Mutations in a minibinder against a Brachypodium distachyon protein

The site on this target, a reverse transcriptase zinc-binding domain-containing protein from Brachypodium distachyon, is a mostly helical surface where aromatic and aliphatic side chains lie among charged ones. A binder has to cover the nonpolar groups while leaving each charge either a partner or access to water. The binder here has 69 residues and meets the site with two helices. All structures and binding outcomes described are computed, and none comes from an experiment.

Target sequence: MFRRRQYTINSSWDCVLCPDGKEETLDHLFFDCLFSRHCWTSLGIAWDMNLPLFDRLRQVSTSWRGGLFWETFILAAWSLWQTRNAKIFENKAPALGHWKARLKTDLALLAFRSQKEEFKSKLAIILAAL

Starting binder sequence: NEKEKKKKDKKELKKIFKKPFKDFKKEIEETKKLAKEEGDEEELKMVKKLFKLYYRIKPFALFLVYFLL

Co-folded model of the target and the binder:
Amino acid sequence: MFRRRQYTINSSWDCVLCPDGKEETLDHLFFDCLFSRHCWTSLGIAWDMNLPLFDRLRQVSTSWRGGLFWETFILAAWSLWQTRNAKIFENKAPALGHWKARLKTDLALLAFRSQKEEFKSKLAIILAAL
Amino acid sequence: NEKEKKKKDKKELKKIFKKPFKDFKKEIEETKKLAKEEGDEEELKMVKKLFKLYYRIKPFALFLVYFLL
Repeated sequence: MFRRRQYTINSSWDCVLCPDGKEETLDHLFFDCLFSRHCWTSLGIAWDMNLPLFDRLRQVSTSWRGGLFWETFILAAWSLWQTRNAKIFENKAPALGHWKARLKTDLALLAFRSQKEEFKSKLAIILAAL
Repeated sequence: NEKEKKKKDKKELKKIFKKPFKDFKKEIEETKKLAKEEGDEEELKMVKKLFKLYYRIKPFALFLVYFLL
């Protein structure tokens, strides 16, 4: 296993998920990067980037169907973070299918740990839409 | 003004995540107890995956709250 200080992030502040080389800020990485926007579209989410962060999240949470928005948001963002880290540390190209697979696995774990049928029903709807 | 809004928003996000993470850990521990009582080795493997997820995702959520200014 090759682990070197020569990770590819040293070339700039550029987003490693974004083919157009825009600066990596956390706001860009999670919400506005082309790759990230494709991921959010898979969940039916389009962020209004004219809004401050919490207002943006609140807007989507208000229209979110079936509950579990905050759980889904944090796990989807976690999968984006893992995709970013895989590119930086393992040189793995971002792939929508891999992002979905991680998200589905994590959502299925949430369903496994819950004894409440209502919670499992809500997660099944989200998983089917992915 | 804008600085105050960001501080208020951080507090609200922390509040939104607090109960779900507490419930998540509690349910994992309950699942572990049942799996041990029944000797269900496959369920215990799933419990390990759940704790791994919990201990990674909780600090990540705090990281997001702190750094999304």

At the outset, the binder's first helix runs past target F54, W70 and I74 toward R113. Its second helix leads from target F112 and L109 across W78 and W81 to F30 and L26. Each trial mutates the current lead, initially the starting binder, and is compared with it.

Trial 1. E43→S and R56→Q are made together in the second helix, where E43 rests against target F112 and R56 against target W78. Computationally, the double mutant binds more favorably than the starting binder, and it becomes the current lead. S43 and Q56 keep the same aromatic partners. Neither old residue formed a salt bridge with the target, so neutral side chains may be cheaper to draw out of water here, but the gain cannot be assigned to either mutation alone.

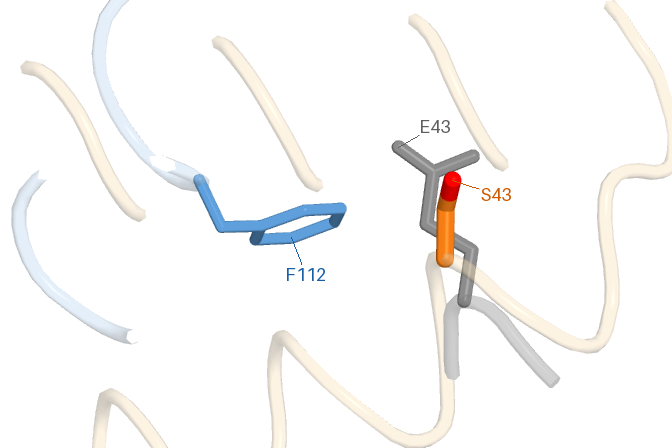
E43→S beside target F112, with the old side chain in gray, the new one in orange and the target in blue. Throughout, dashed lines are the polar contacts of just the one model drawn; the text goes by what most predictions agree on, which may be fewer bonds.

Trial 2. The binder is changed by T31→N, at a first-helix threonine that touches target F112 and hydrogen bonds to the backbone of target R113. No net effect on binding is predicted, and T31 stays. Asparagine keeps the backbone bond and adds one to target Q115, but loses F112. The polar gain plausibly offsets the nonpolar loss.

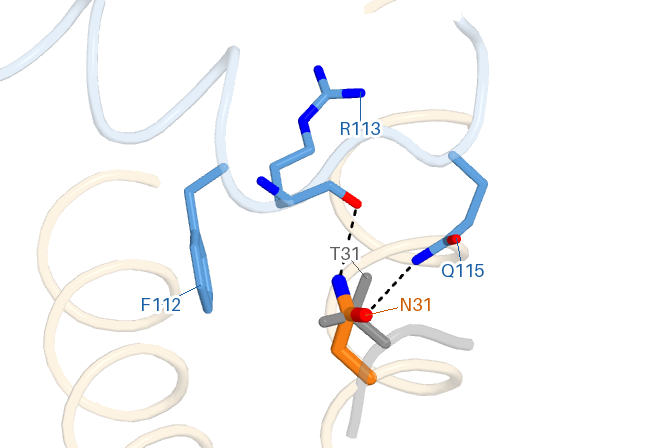
T31→N with target F112, R113 and Q115.

Trial 3. I57→K replaces a second-helix isoleucine lying against target I74, L75 and W78. With this mutation, predicted binding weakens sharply, and the lead is unchanged. The variant has no reliable modelled placement on the target. A long, charged side chain is probably hard to accommodate among these nonpolar groups, where it would have to shed water.

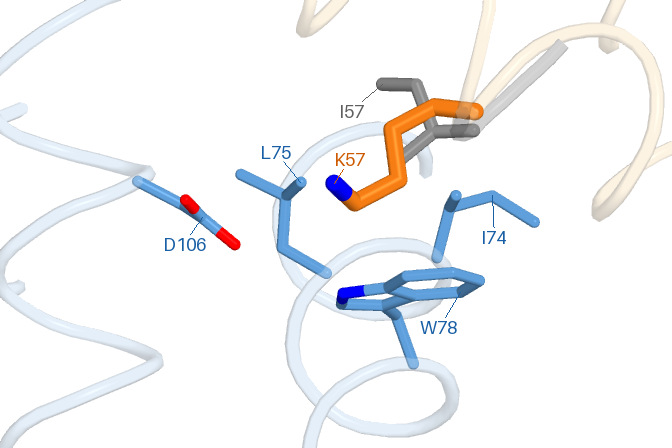
I57→K with target I74, L75, W78 and D106.

Trial 4. F17→K alters a first-helix phenylalanine that contacts target W70 and I74. The binder ends up binding far worse in the prediction, so F17 is kept. No dependable complex emerges from which to read new contacts. Lysine presumably covers the tryptophan and isoleucine poorly while bringing an unpaired charge between them.

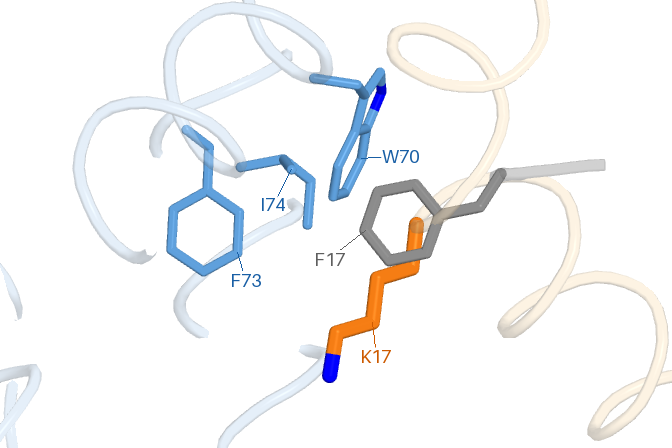
F17→K, overlaid on the earlier pose, with target W70, F73 and I74.

Trial 5. L68→K falls near the end of the second helix, where the leucine nestles among target L26, F30, F31 and L53. After this mutation, the binder is expected to show a large loss in affinity, and the lead stands. The variant's position on the target is uncertain. The leucine's partners are all hydrophobic, which suggests that they offer an ammonium group nothing to make up for lost hydration.

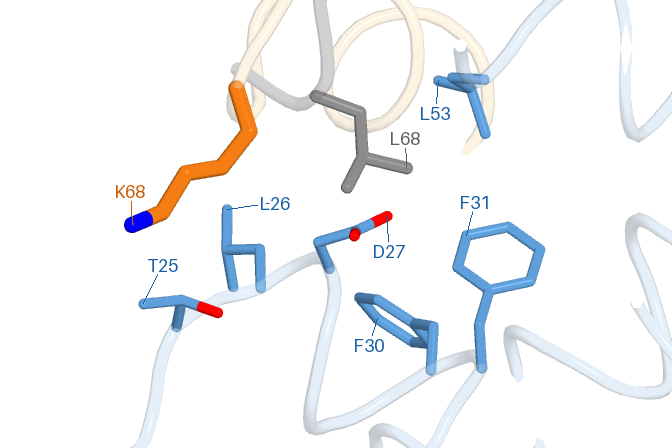
L68→K, overlaid on the earlier pose, with target L26, F30, F31, L53 and nearby residues.

Trial 6. M46→I exchanges a second-helix methionine that leans on target F112. Computationally, this binder performs comparably to the current lead, which is retained. Isoleucine still reaches F112, although binder S43 no longer does. The ring seems to accept a branched side chain as readily as a flexible one.

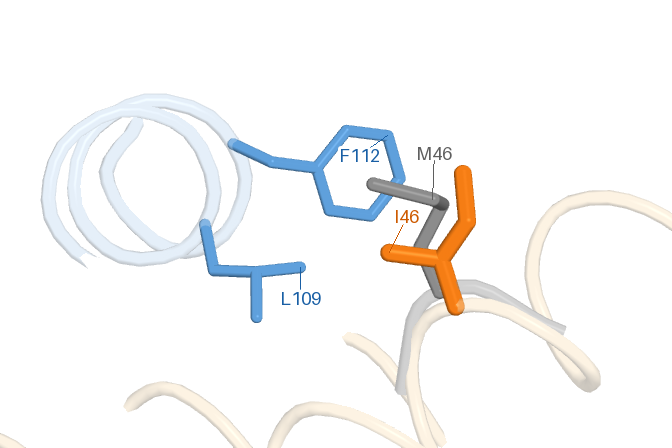
M46→I with target L109 and F112.

Trial 7. The binder is changed by L53→K in its second helix, where the leucine meets target L75, D106 and L109. Binding is predicted to be impaired, and the mutation is dropped. Lysine keeps L109 and forms a salt bridge with D106, but gives up L75. Elsewhere, binder D9 pairs with target R58 and binder F21 reaches target I74, while binder L13, L68 and L69 lose target W70, L26 and L53, respectively. The new ion pairs apparently do not repay the lost hydrophobic packing.

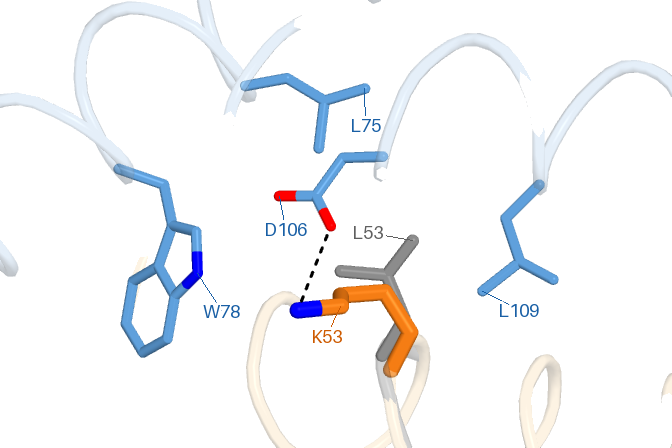
Binder L53→K with target L75, W78, D106 and L109.

Trial 8. E12→P replaces a first-helix glutamate that lies against target F54. With this mutation, modelled binding weakens greatly, and E12 remains. The variant cannot be placed on the target with confidence. Proline lacks the amide hydrogen needed for helical hydrogen bonding, so it probably distorts the segment that presents binder D9, L13 and I16 to F54.

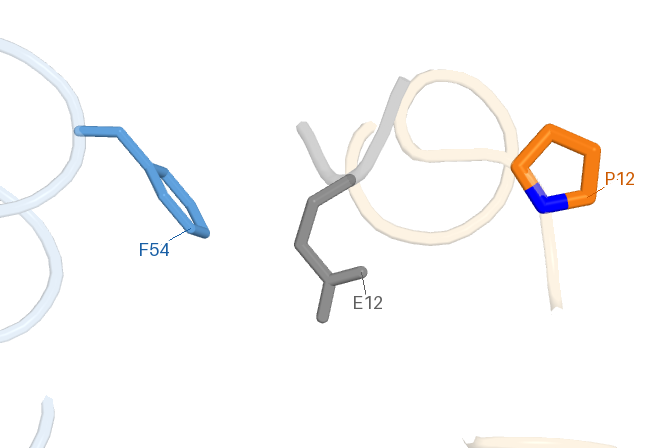
E12→P, overlaid on the earlier pose, with target F54.

Trial 9. M46→Q returns to the methionine beside target F112. The binder ends up with about the same predicted binding as before, and the lead keeps M46. Glutamine also contacts F112. Since both isoleucine and a polar amide serve, this position probably remains partly exposed to water and asks only for modest contact with the ring.

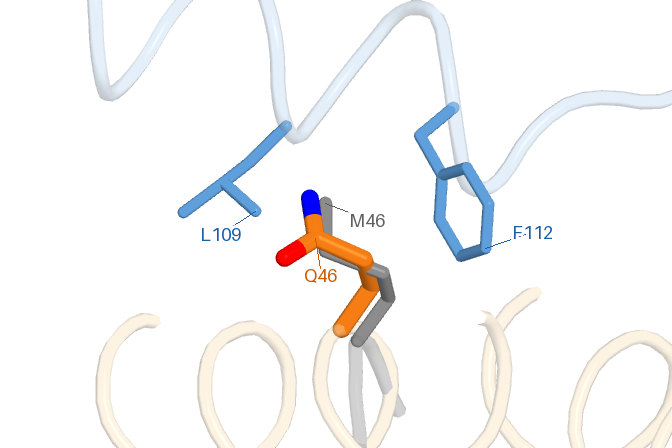
M46→Q with target L109 and F112.

Trial 10. L69→V shortens the binder's last residue, which sits just beyond the second helix and contacts target L53. After this mutation, the binder shows a computed gain in affinity and becomes the current lead. Valine only grazes target L53, and a close approach between the like charges of binder K5 and target R58 disappears. Relief of that repulsion may help, but the local contacts do not explain the gain.

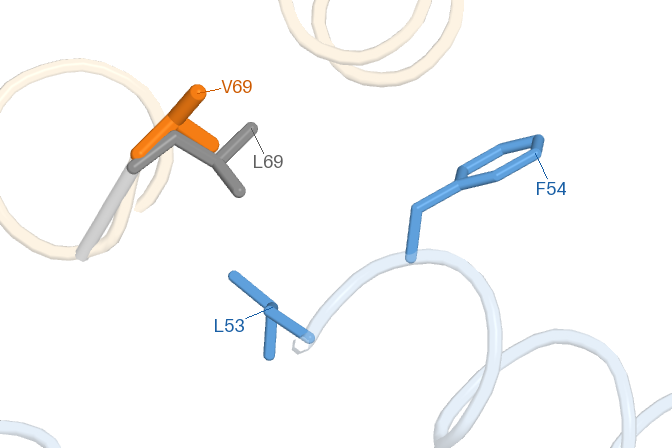
L69→V with target L53 and F54.

Trial 11. I57→T is made at the binder isoleucine that, in the current lead, touches target L75 and W78. Computationally, the variant compares favorably with that lead and replaces it. Threonine keeps W78 and lets go of L75, while binder V69 settles against target L53. Like isoleucine, threonine is branched and uncharged, but it is smaller and may let the helix seat more comfortably. Read with trial 3, this suggests that the position accepts some polarity but not the length and charge of lysine.

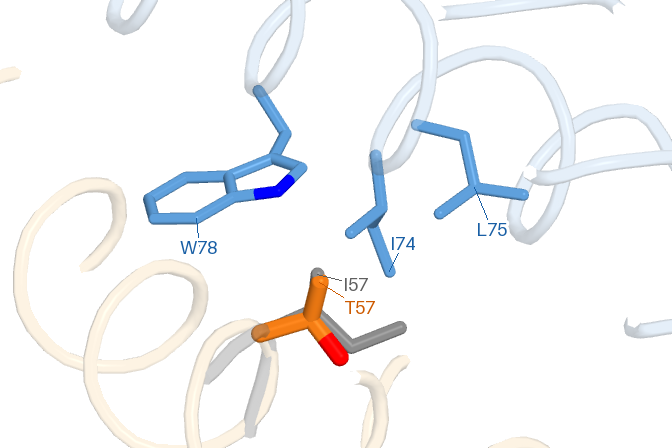
I57→T with target I74, L75 and W78.

Trial 12. The binder is changed by F24→M and M46→Q together. F24, in the first helix, contacts target L110 and R113, while M46 now contacts target L109 and F112. The predicted result is no net effect, and neither mutation is carried forward. M24 keeps both partners, whereas Q46 keeps only F112. Binder T31 gains target F112 but loses its hydrogen bond to target Q115, and binder L34 and L53 lose target Q115 and L109, respectively. Given that M46→Q alone was neutral in an earlier lead, methionine seems an adequate hydrophobic substitute at position 24.

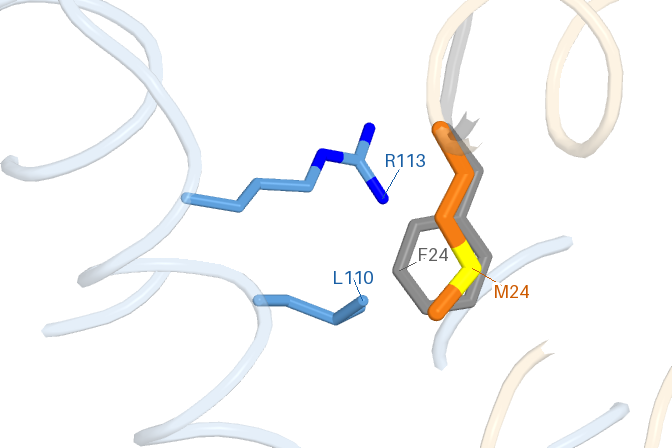
F24→M with target L110 and R113.

Trial 13. I16→L and F17→L change neighbors in the first helix, where I16 touches target F54 and W70, and F17 touches target W70, F73 and I74. With both mutations, predicted binding holds steady, and the lead is unchanged. L16 keeps the isoleucine's partners, and L17 retains W70 and I74 without reaching F73. Set against the lysine of trial 4, this suggests that position 17 needs hydrophobic bulk more than an aromatic ring, at least alongside L16.

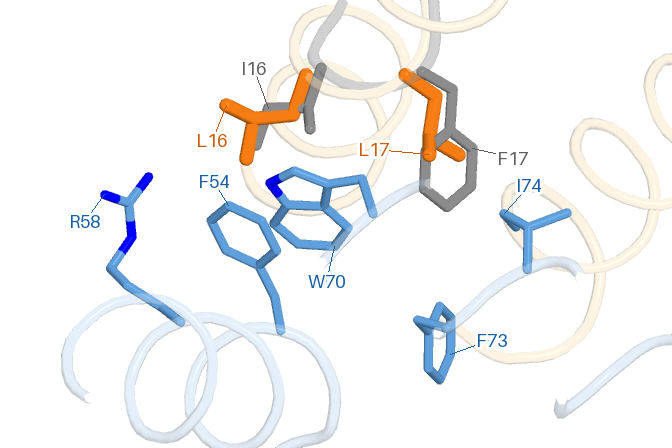
I16→L and F17→L with target F54, R58, W70, F73 and I74.

Trial 14. A61→G removes a second-helix methyl group that just brushes target I74. The binder ends up with far worse computed binding, and A61 is retained. Glycine makes no persistent target contact. Binder F67 gains target L26, but binder L13 loses target L57, P20 loses target E71, and T31 loses its hydrogen bond to target Q115. So light a contact hardly accounts for so large an effect. More likely, glycine loosens the helix or its packing within the binder, and the disturbance spreads.

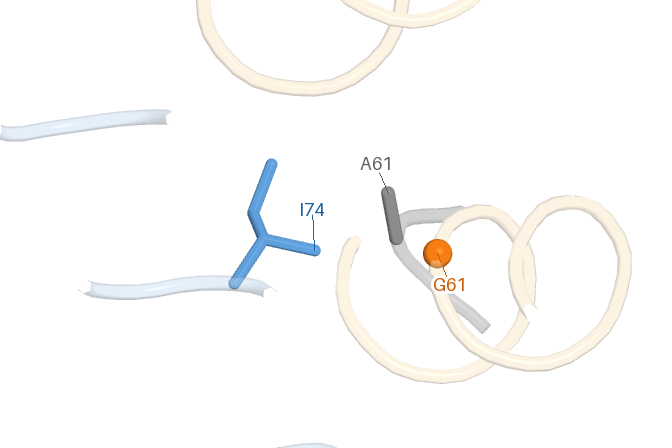
A61→G with target I74.

Trial 15. K10→R alters a first-helix lysine that has no lasting contact with the target. After this mutation, the binder is expected to match the current lead in affinity, and K10 stays. Arginine likewise finds no partner on the target, so exchanging one positive side chain for another presumably goes unnoticed at the interface.

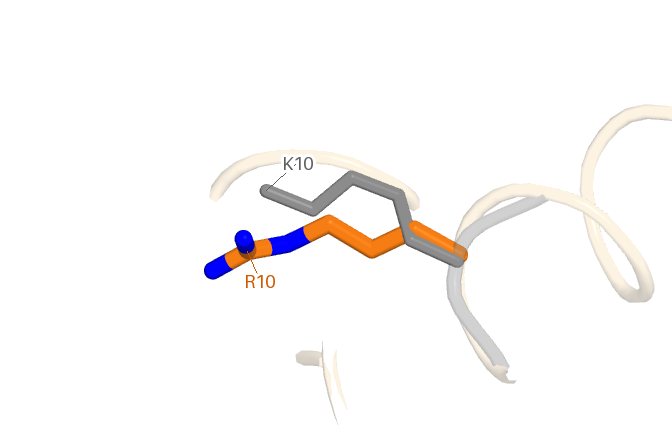
K10→R, with no target residue near enough to be drawn.

Trial 16. K5→R replaces the lysine near the start of the first helix that forms a salt bridge with target D55. Computationally, the variant binds comparably to the current lead, and it is not adopted. Arginine loses the bridge and only skims target P52. That ion pair probably contributes little, as is common where water competes for both charges.

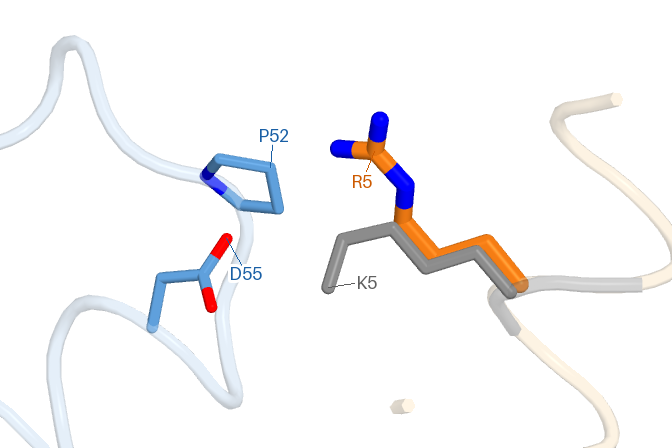
K5→R with target P52 and D55.

Trial 17. The binder is changed by F60→R, at a second-helix phenylalanine set among target F30, A77, W78 and W81. A severe impairment of binding is predicted, and F60 is kept. The variant yields no trustworthy bound arrangement. Arginine can stack on aromatic rings, but here it would probably bury a charge while filling the hydrophobic hollow less well than a phenyl ring.

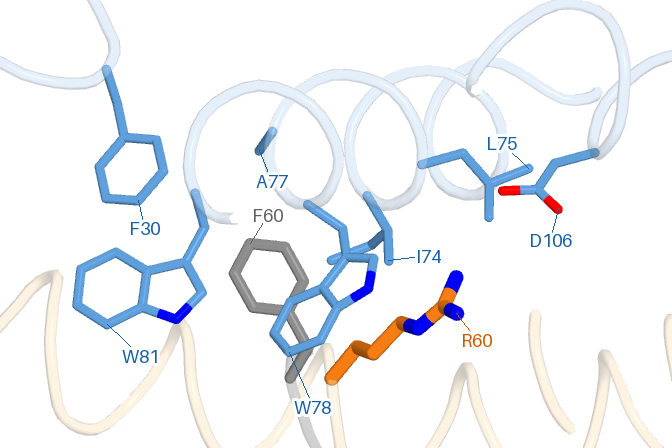
F60→R with target F30, A77, W78, W81 and neighboring residues.

Trial 18. L64→S lies one helical turn further along, where the binder's leucine presses on target F30. With this mutation, predicted binding weakens drastically, and the lead stands. How the variant would sit on the target is unresolved. Serine is small, polar and a poorer helix former, so it likely leaves a gap over F30 between binder F60 and L68.

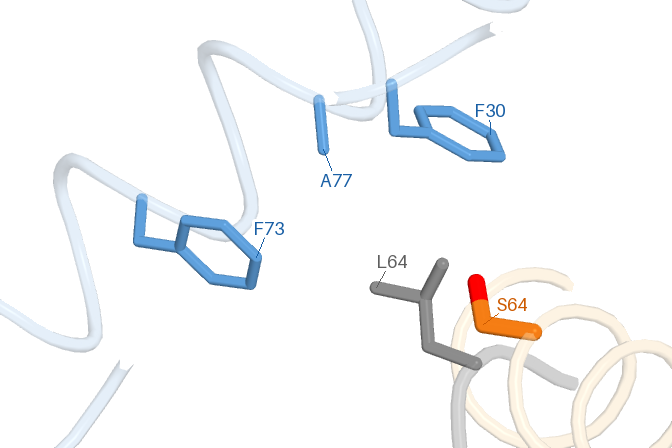
L64→S with target F30, F73 and A77.

Trial 19. E12→D shortens the binder glutamate next to target F54. The binder ends up binding about as well as before in the prediction, so E12 stays. Aspartate preserves the contact with F54. Side-chain length seems to matter little here, which supports attributing the proline result in trial 8 to the backbone.

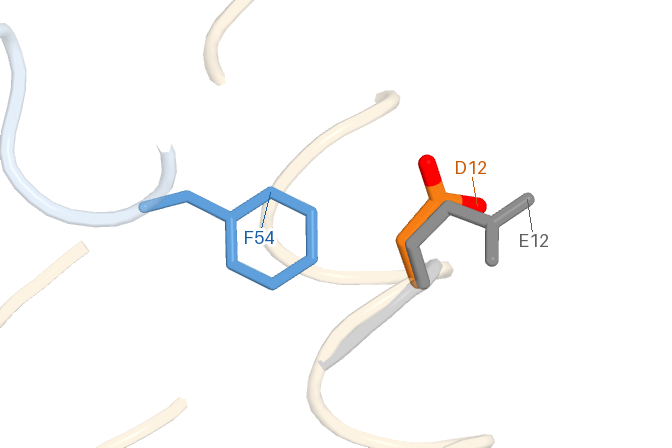
E12→D with target F54.

The best design overall is the lead from trial 11, which carries E43→S, R56→Q, I57→T and L69→V. It is predicted to bind far better than the starting binder, and its interface is modelled with confidence.

Final binder sequence: NEKEKKKKDKKELKKIFKKPFKDFKKEIEETKKLAKEEGDEESLKMVKKLFKLYYQTKPFALFLVYFLV

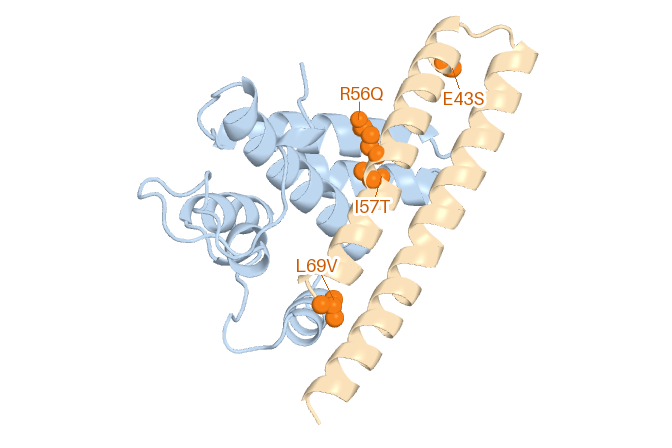
The final complex, with the target in pale blue, the binder in pale orange and the side chains that differ from the start as orange spheres.

The predictions favor a binder that covers this target's nonpolar surface with well-fitted, uncharged side chains. On the second helix, F60 fills the hollow formed by target F30, A77, W78 and W81, L64 covers target F30, and L68 reaches target L26, F30 and L53. Binder L53 does better as leucine than as a lysine paired with target D106. On the first helix, position 17 needs a hydrophobic group against target W70 and I74, and leucines at 16 and 17 together suffice.

Smaller side chains are favored at binder positions 57 and 69, with threonine against target W78 and valine against target L53. Neutral S43 and Q56 are favored as a pair. Binder positions 5, 10, 12, 24, 31 and 46 tolerate certain substitutions without a predicted gain. The changes to avoid are positive charges at binder positions 17, 53, 57, 60 and 68, a small polar residue at 64, and residues likely to unsettle the helices, namely proline at 12 and glycine at 61.